# Mutating an antibody Fv against an Enterococcus CDI immunity protein

The target was a CDI immunity protein domain-containing protein from Enterococcus, possibly just one domain of it. The site covered a helix near its C-terminus, the loop after it and a neighbouring acidic stretch.

Target sequence: MMMEQDGKRVGGDSDHWIYLTNLKAYNEGFLLGVYLHFPFDEEDLAQAYQTICVGNEFVDEFGYSYEEYFITDYDVPFSVGEYDFPQSLAERFIKAVYKFDLNRK

Starting Fv: VH: EVQLVESGGGVVQPGGSLRLSCAASGFTGPIIGMSWIRQAPGKGLEWVSGITAFGLTTYYRDSVKGRFTISRDNSRKTLYLQMNSLRAEDTAVYYCARKDLPKGSLEITRYWGQGTTVTVSS VL: DIVMTQTPLSLPVTPGEPASISCRSNQDLLYSNGNTYLEWYLQKPGQSPRLLIYKVSNRASGVPDRFSGSGAGTDFTLRISRVEAEDVGVYYCMQDLLDTPTFGQGTKVDIK

Here is the predicted structure of the unmutated complex.
């Protein structure tokens, strides 16, 4: 059985994003992910985690938590690693906008 | 309306400590970079310290390194400057400054608070 | 550190006449993306600084068109085509090329 939560948008208003995926759910055969759009802040990131059930309050039938994420897709003009910290990516995006004029109308 | 309001200034003896706060309100876009800039009486502007959006990186001018600590609490939308081992030359008005990326904009906007006064005297 | 040097430090002006302020850096302010990160600020008496010009020549929102910026590399100029009484205050150039911005010394503009 696939548990999937399609494409709920969180974060900023740009066309640049990461697709944040629940790692434990993925390993269990469920696709549970969210588009997190740049620019985003800590509240947006927390909302993204809640949306995909990432956190120590989300547990399986044996009490093991769904605390882990990974990045399975992205649309930014810089490379993104699967386990990059979203906070680091948000800061890289801000710097890229300031130095490279990446903000789209 | 966008506002930056500094507080925590005062009069302190050399070697003393103060903690400055800067409360941000009316911002609807993401917080980006914030900094402290100071101005001694009758003198020019001097950048003191900066911090990135999530606080992952902090920057200091050499003369305050080891004595001052910048931090932020994004849940409270507040910037801090902990100032220890204060010296007479730290006497200044301290401004909070913010860079913001407004929604749908190609430009980074810049905001300044009204300042809070720190006087270090014996 | 990038050192910003302004001239003159004091500039008496007559309303209606043009004025110029020079700013020089000790290293090139051109970033690898082709932008030059030089800003101009005005601090009116008793007020916080206000951004006038960013990236050498772009006027910030709400800044009158009598203000213009020019320059490249290490040499930059702010011009006021027709000085008005409300233009008095201290003008600063600032570099924002690296992670540690620095200001020039300031140019005090006063009515003669």
């Amino acid at each position: 059985m696939m548990m999937e939560q399609d494409g709920k948008r969180v974060g900023g208003d740009s066309d640049h994003w990461i697709y944040l995926t629940n790692l434990k759910a993925y390993n269990e055969g469920f696709l549970l992910g969210v588009y997190l759009h740049f620019p985003f802040d800590e509240e947006d990131l927390a909302q993204a985690y809640q949306t995909i059930c990432v956190g120590n309050e989300f547990v399986d039938e044996f009490g093991y938590s769904y605390e882990e994420y990974f990045i399975t897709d992205y649309d930014v003009p810089f490379s993104v690693g699967e386990y990059d910290f979203p906070q680091s990516l948000a800061e890289r995006f801000i710097k890229a906008v300031y130095k490279f004029d990446l903000n789209r109308k | 309306e966008v506002q930056l309001v500094e507080s925590g200034g005062g009069v302190v003896q050399p070697g003393g400590s103060l903690r400055l706060s800067c409360a941000a309100s009316g911002f609807t876009g993401p917080i980006i970079g914030m900094s402290w800039i100071r101005q001694a009486p009758g003198k020019g502007l001097e950048w003191v310290s900066g911090i990135t959006a999530f606080g992952l990186t902090t920057y200091y001018r050499d003369s305050v390194k080891g004595r001052f600590t910048i931090s932020r609490d994004n849940s409270r939308k507040t910037l801090y400057l902990q100032m220890n081992s204060l010296r007479a030359e730290d006497t200044a008005v301290y401004y909070c400054a913010r860079k913001d990326l407004p929604k749908g904009s190609l430009e980074i906007t810049r905001y300044w608070g009204q300042g809070t006064t720190v006087t270090v005297s014996s | 550190d990038i050192v910003m040097t302004q001239t003159p430090l004091s500039l008496p002006v007559t309303p209606g006449e043009p004025a110029s302020i020079s700013c020089r850096s000790n290293q090139d302010l051109l970033y690898s993306n082709g932008n030059t990160y030089l800003e101009w600020y005005l601090q009116k008496p008793g007020q916080s600084p206000r951004l006038l010009i960013y990236k050498v020549s772009n006027r910030a929102s709400g800044v009158p068109d009598r203000f213009s910026g020019s320059g490249a590399g290490t040499d930059f100029t702010l011009r006021i085509s027709r000085v008005e009484a409300e233009d008095v205050g201290v003008y600063y150039c600032m570099q924002d090329l690296l992670d540690t911005p620095t200001f020039g010394q300031g140019t005090k503009v006063d009515i003669k």

All structures and binding effects here were computed, not measured. Residues are numbered sequentially along each chain. Antibody residues carry VH or VL, and unprefixed residues are the target's.

Initially, CDR-H2 sat around Glu91, while the VL loops met Tyr98 and Lys99. Each mutant was compared with its parent, the best design up to that point.

## VH I32G, F54Y and L56F

Combining VH I32G, F54Y and L56F was predicted to be very harmful. In the parent, VH Ile32 touched Ile94, VH Phe54 lay between residues 40–42 and the helix, and VH Leu56 covered Gln87, Ser88 and Glu91. The mutant could not be placed reliably, leaving the cause unclear.

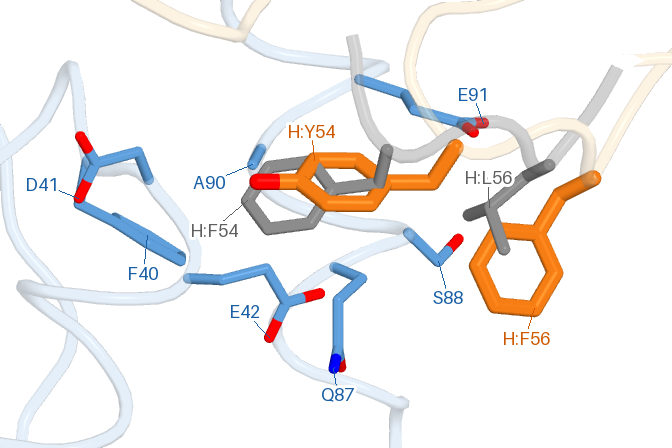
VH F54Y and L56F near Phe40, Gln87 and Glu91, with old side chains gray, new ones orange and target residues blue. Each close-up shows one of several predicted models, with close polar atoms joined by dashes; a bond that most other predictions lack is treated as absent in the text.

## VL E39D and D99F

VL E39D with D99F was expected to reduce affinity sharply. VL Glu39 had only grazed Tyr98, and VL Asp99 Lys95. Such faint contacts did not explain the loss, and no dependable binding mode emerged.

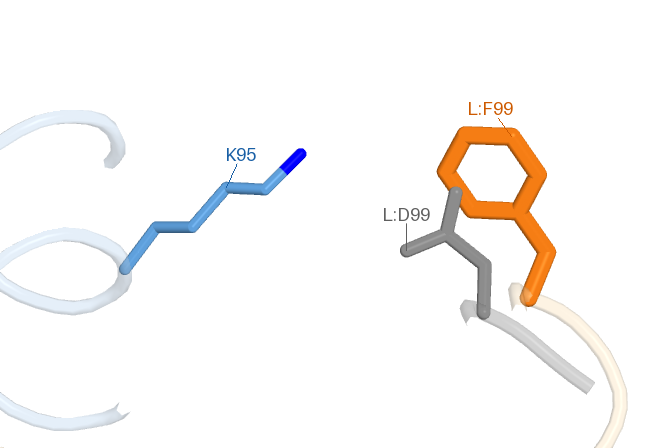
VL D99F beside Lys95, overlaid on the parent's pose.

## VH F54Y and L106V, VL E39K

The predicted effect of VH F54Y and L106V with VL E39K was strongly negative. These altered the CDR-H2 ring, shortened a leucine resting on Asn103 and Arg104, and reversed a charge near Tyr98. The resulting complex was too uncertain to interpret.

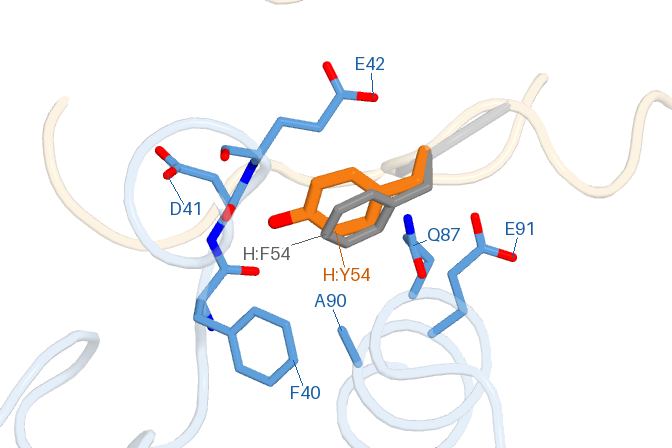
VH F54Y on the parent's pose, near Phe40, Glu42 and Glu91.

## VH P30V and R110F

VH P30V plus R110F was predicted to be helpful, and this mutant became the parent. In CDR-H1, VH Val30 kept proline's contact with Pro39 and added Phe40. VH Arg110 had skimmed Tyr98, whereas phenylalanine made no lasting contact. Extra hydrophobic packing by valine may have helped, though neither mutation was tested alone.

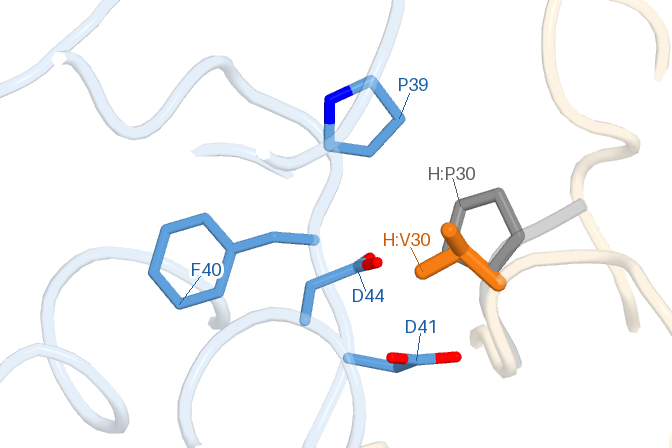
VH P30V beside Pro39, Phe40, Asp41 and Asp44.

## VH L56F, VL S32Q

Pairing VH L56F with VL S32Q was predicted to be severely damaging. VH Phe56 reached Phe85 and VL Gln32 newly met Phe100, but the backbone hydrogen bond from VH position 56 to Glu91 disappeared. The bulkier ring may have nudged CDR-H2 out of place.

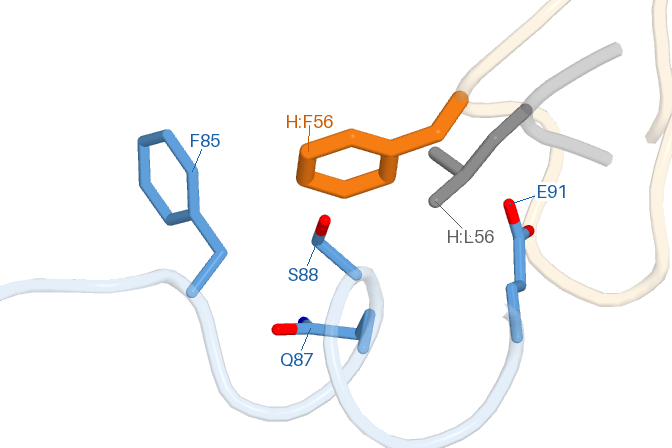
VH L56F with Phe85, Gln87, Ser88 and Glu91.

## VH F54W, VL Y31W

VH F54W with VL Y31W was expected to reduce affinity. VH Trp54 retained phenylalanine's contacts and added Leu45, while VL Trp31 kept Lys99 but lost Phe100. VH Asn74 also lost its hydrogen bond to Glu42. Either enlarged ring could have disturbed the fit.

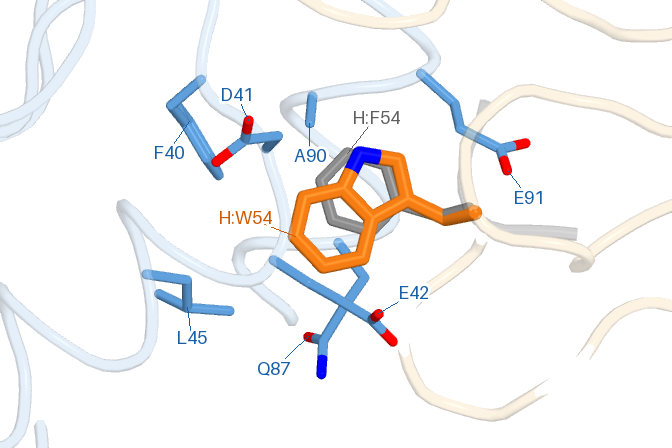
VH F54W among Phe40, Glu42, Leu45 and Glu91.

## VH K103E, VL Y37N

VH K103E and VL Y37N were predicted to be tolerated, with no clear gain, so the parent stayed. VH Lys103's salt bridge to Asp44 vanished, as did VL Tyr37's hydrogen bonds to the Tyr98 and Lys99 backbone. New bonds from VL Asn35 and VL Lys55 to the nearby target backbone may have compensated.

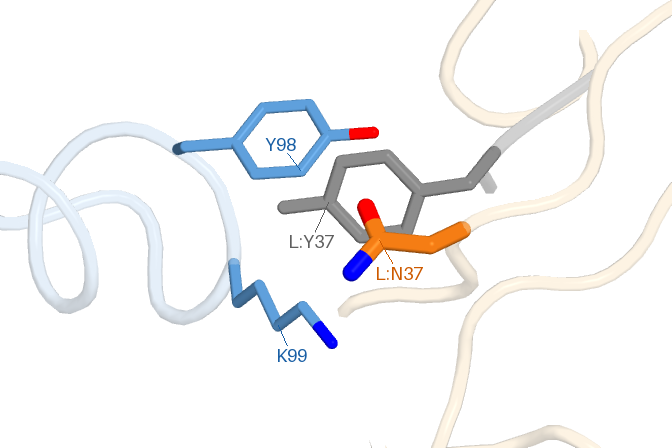
VL Y37N beside Tyr98 and Lys99.

## VH L56N and T57R, VL Y37D

For VH L56N and T57R with VL Y37D, the predicted effect was heavily negative. VH Asn56 gave up leucine's packing on the helix, and VH Arg57 brought positive charge close to Lys95. VL Asp37 gained a salt bridge to Lys99 but lost tyrosine's bonds to the target backbone.

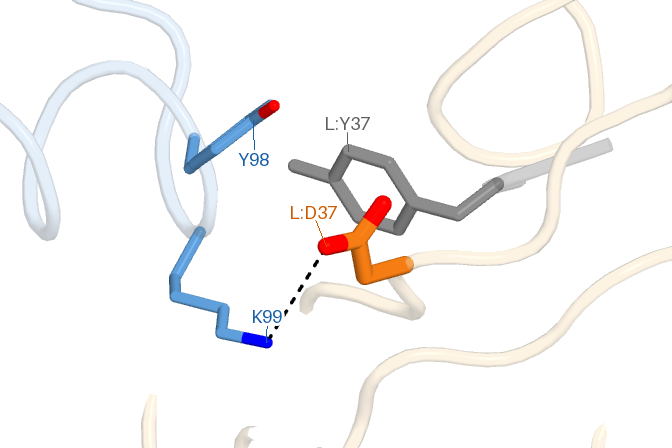
VL Y37D next to Tyr98 and Lys99.

## VH F54L, VL S32G

VH F54L with VL S32G was predicted to be highly damaging, and no trustworthy pose was found. VL Ser32 had made no stable contact, so suspicion fell on leucine failing to fill the ring's space, although glycine could also have loosened CDR-L1.

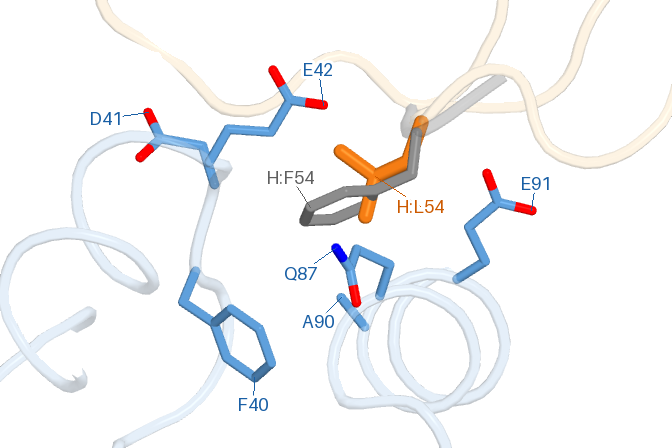
VH F54L near Phe40, Gln87, Ala90 and Glu91.

## VL N33S and L97P

VL N33S plus L97P was expected to enhance affinity, and both were carried forward. Where asparagine had simply touched Phe100, VL Ser33 also hydrogen-bonded to the backbone of Tyr98 and Lys99. VL Pro97 lost leucine's backbone bond to Lys99, but neighbouring VL Leu98 settled against Lys95 and Tyr98, perhaps because proline reshaped CDR-L3.

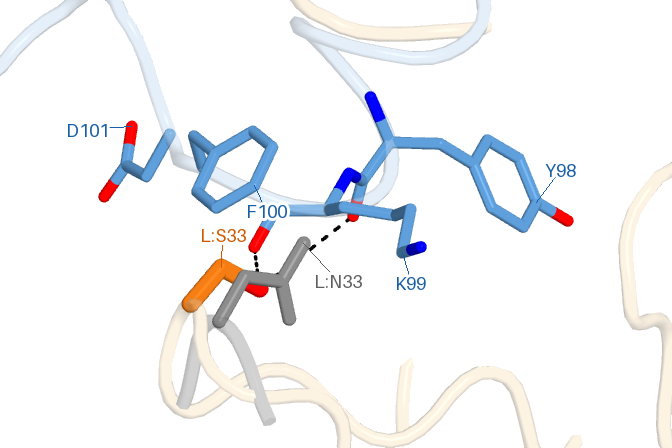
VL N33S alongside Tyr98, Lys99, Phe100 and Asp101.

## VH I31W, F54Y and L56N

Together, VH I31W, F54Y and L56N were predicted to be very harmful. VH Tyr54 hydrogen-bonded to the Phe40 and Asp41 backbone but stopped packing against residues 40–42. Neither VH Trp31 nor VH Asn56 held a steady contact. The new polar bonds apparently could not replace the lost packing.

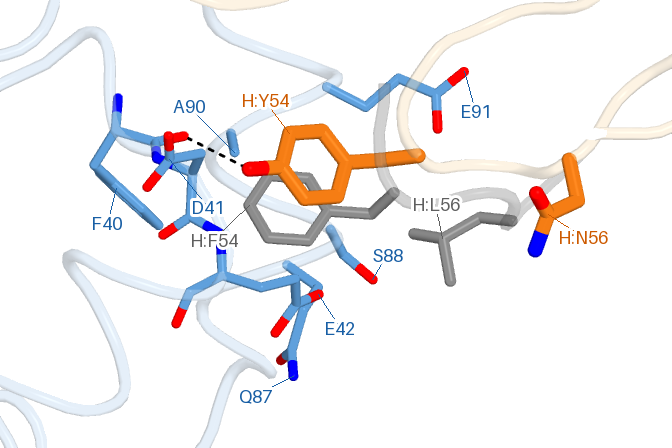
VH F54Y and L56N with Phe40, Asp41, Gln87 and Glu91.

## VH L56N, VL Y37W

VH L56N with VL Y37W was expected to reduce affinity greatly. VH Asn56 merely brushed the helix that leucine had covered. VL Trp37 still lay against Tyr98 but no longer bonded to its backbone. Since an earlier mutant had tolerated losing VL Tyr37, the missing leucine seemed the likelier cause.

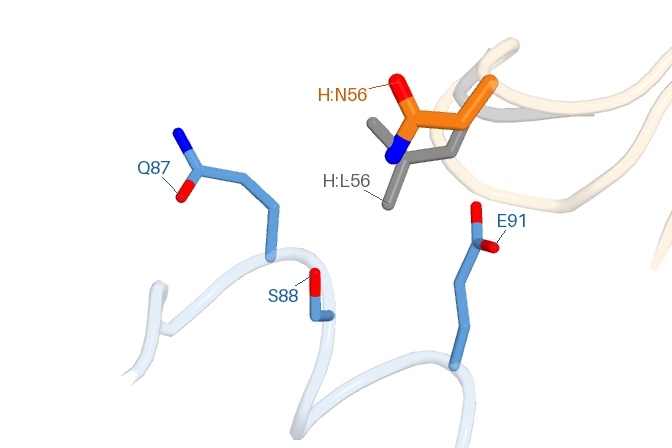
VH L56N facing Gln87, Ser88 and Glu91.

## VH K103F, VL L98Y

VH K103F with VL L98Y was predicted to be harmless but no improvement, and was not kept. The pose shifted, and VH Phe103 traded lysine's bonds to Asp13 and Asp44 for packing against Ser14, Pro39, Phe93 and Asn103, possibly an even exchange. VL Tyr98 retained the target's Lys95 and Tyr98 but lost Ile94.

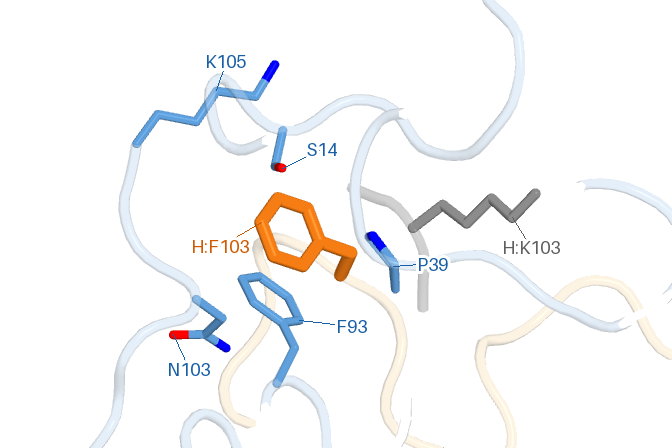
VH K103F near Ser14, Pro39, Phe93 and Asn103, with the parent overlaid on the new pose.

## VH A53H and F54Y

VH A53H plus F54Y had a strongly negative predicted effect. VH His53 reached Asp41, while VH Tyr54 bonded to the Glu42 backbone and left Phe40 and Asp41. The added hydroxyl may have displaced the ring, or histidine may have crowded it.

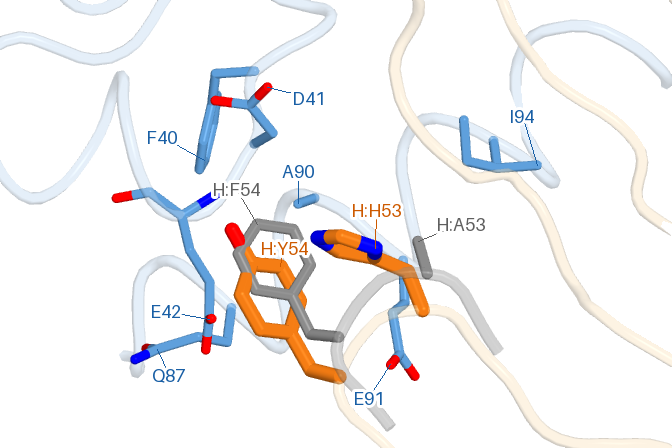
VH A53H and F54Y around Phe40, Asp41, Glu42 and Glu91.

## VH T52R and A53R, VL Y37V

VH T52R and A53R with VL Y37V were predicted to be very damaging. VH Arg52 replaced threonine's hydrogen bond to Glu91 with a salt bridge, but sat near like-charged Lys95. VH Arg53 hardly engaged the nearby acids, and VL Val37 lost the bond to Tyr98's backbone. VH Phe54 lost Phe40 and its bond to Glu91, suggesting that the arginines distorted CDR-H2.

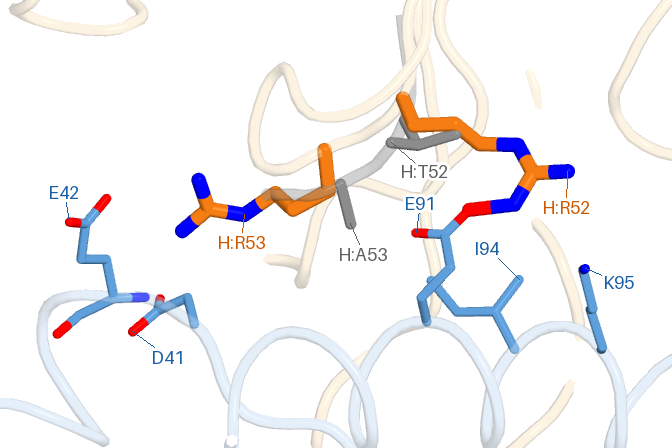
VH T52R and A53R near Asp41, Glu42, Glu91 and Lys95.

## VH T57S and G104S, VL S33N

VH T57S and G104S with the reversion VL S33N were predicted to be advantageous, and were kept. VL Asn33 preserved serine's contacts, added a hydrogen bond to the Val97 backbone and touched Asp101. Neither VH serine gained a contact. Asparagine's longer reach may have suited the altered surroundings, though its contribution was not isolated.

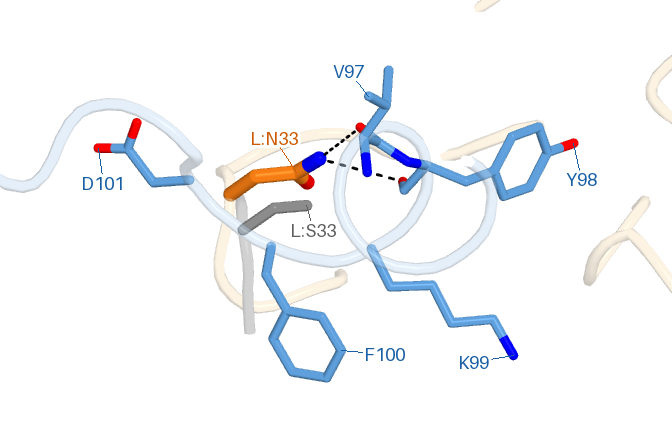
VL S33N with Val97, Tyr98, Lys99, Phe100 and Asp101.

## The design with VH P30V, T57S, G104S and R110F, and VL L97P

That last mutant was the best overall, and was predicted to bind far better than the starting Fv.

Final Fv: VH: EVQLVESGGGVVQPGGSLRLSCAASGFTGVIIGMSWIRQAPGKGLEWVSGITAFGLSTYYRDSVKGRFTISRDNSRKTLYLQMNSLRAEDTAVYYCARKDLPKSSLEITFYWGQGTTVTVSS VL: DIVMTQTPLSLPVTPGEPASISCRSNQDLLYSNGNTYLEWYLQKPGQSPRLLIYKVSNRASGVPDRFSGSGAGTDFTLRISRVEAEDVGVYYCMQDPLDTPTFGQGTKVDIK

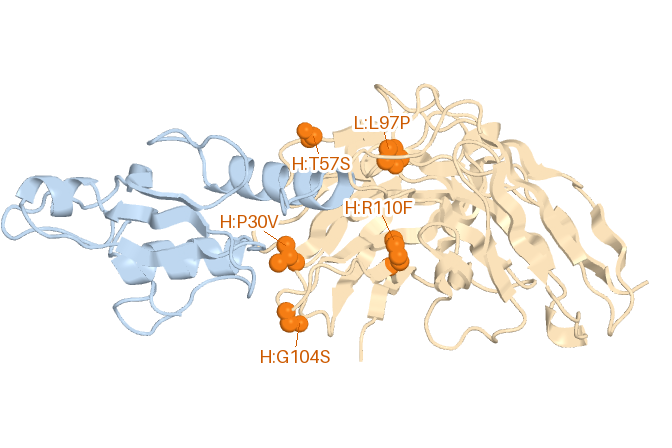
The final complex, with the target pale blue, the Fv pale orange and side chains that differ from the start as orange spheres.

## What this target wanted

The predictions favored a compact CDR-H2 around Glu91: VH Thr52 for a hydrogen bond, an unsubstituted phenyl ring at VH 54, and a medium-sized aliphatic leucine at VH 56. Every mutant replacing one of these fared worse, although all carried other mutations too.

Along Val97 to Asp101, they favored hydrogen bonds to the target backbone, from a small polar residue at VL 33 and, less strictly, tyrosine at VL 37. Valine at VH 30, against Pro39 and Phe40, and proline at VL 97 both accompanied gains. VH 103 appeared permissive, accepting either charge or a ring.

The predictions argued against extra bulk or polarity at VH 54 and 56, a smaller side chain at VH 54, and arginines near Lys95. New salt bridges did not rescue mutants that had lost CDR-H2 packing.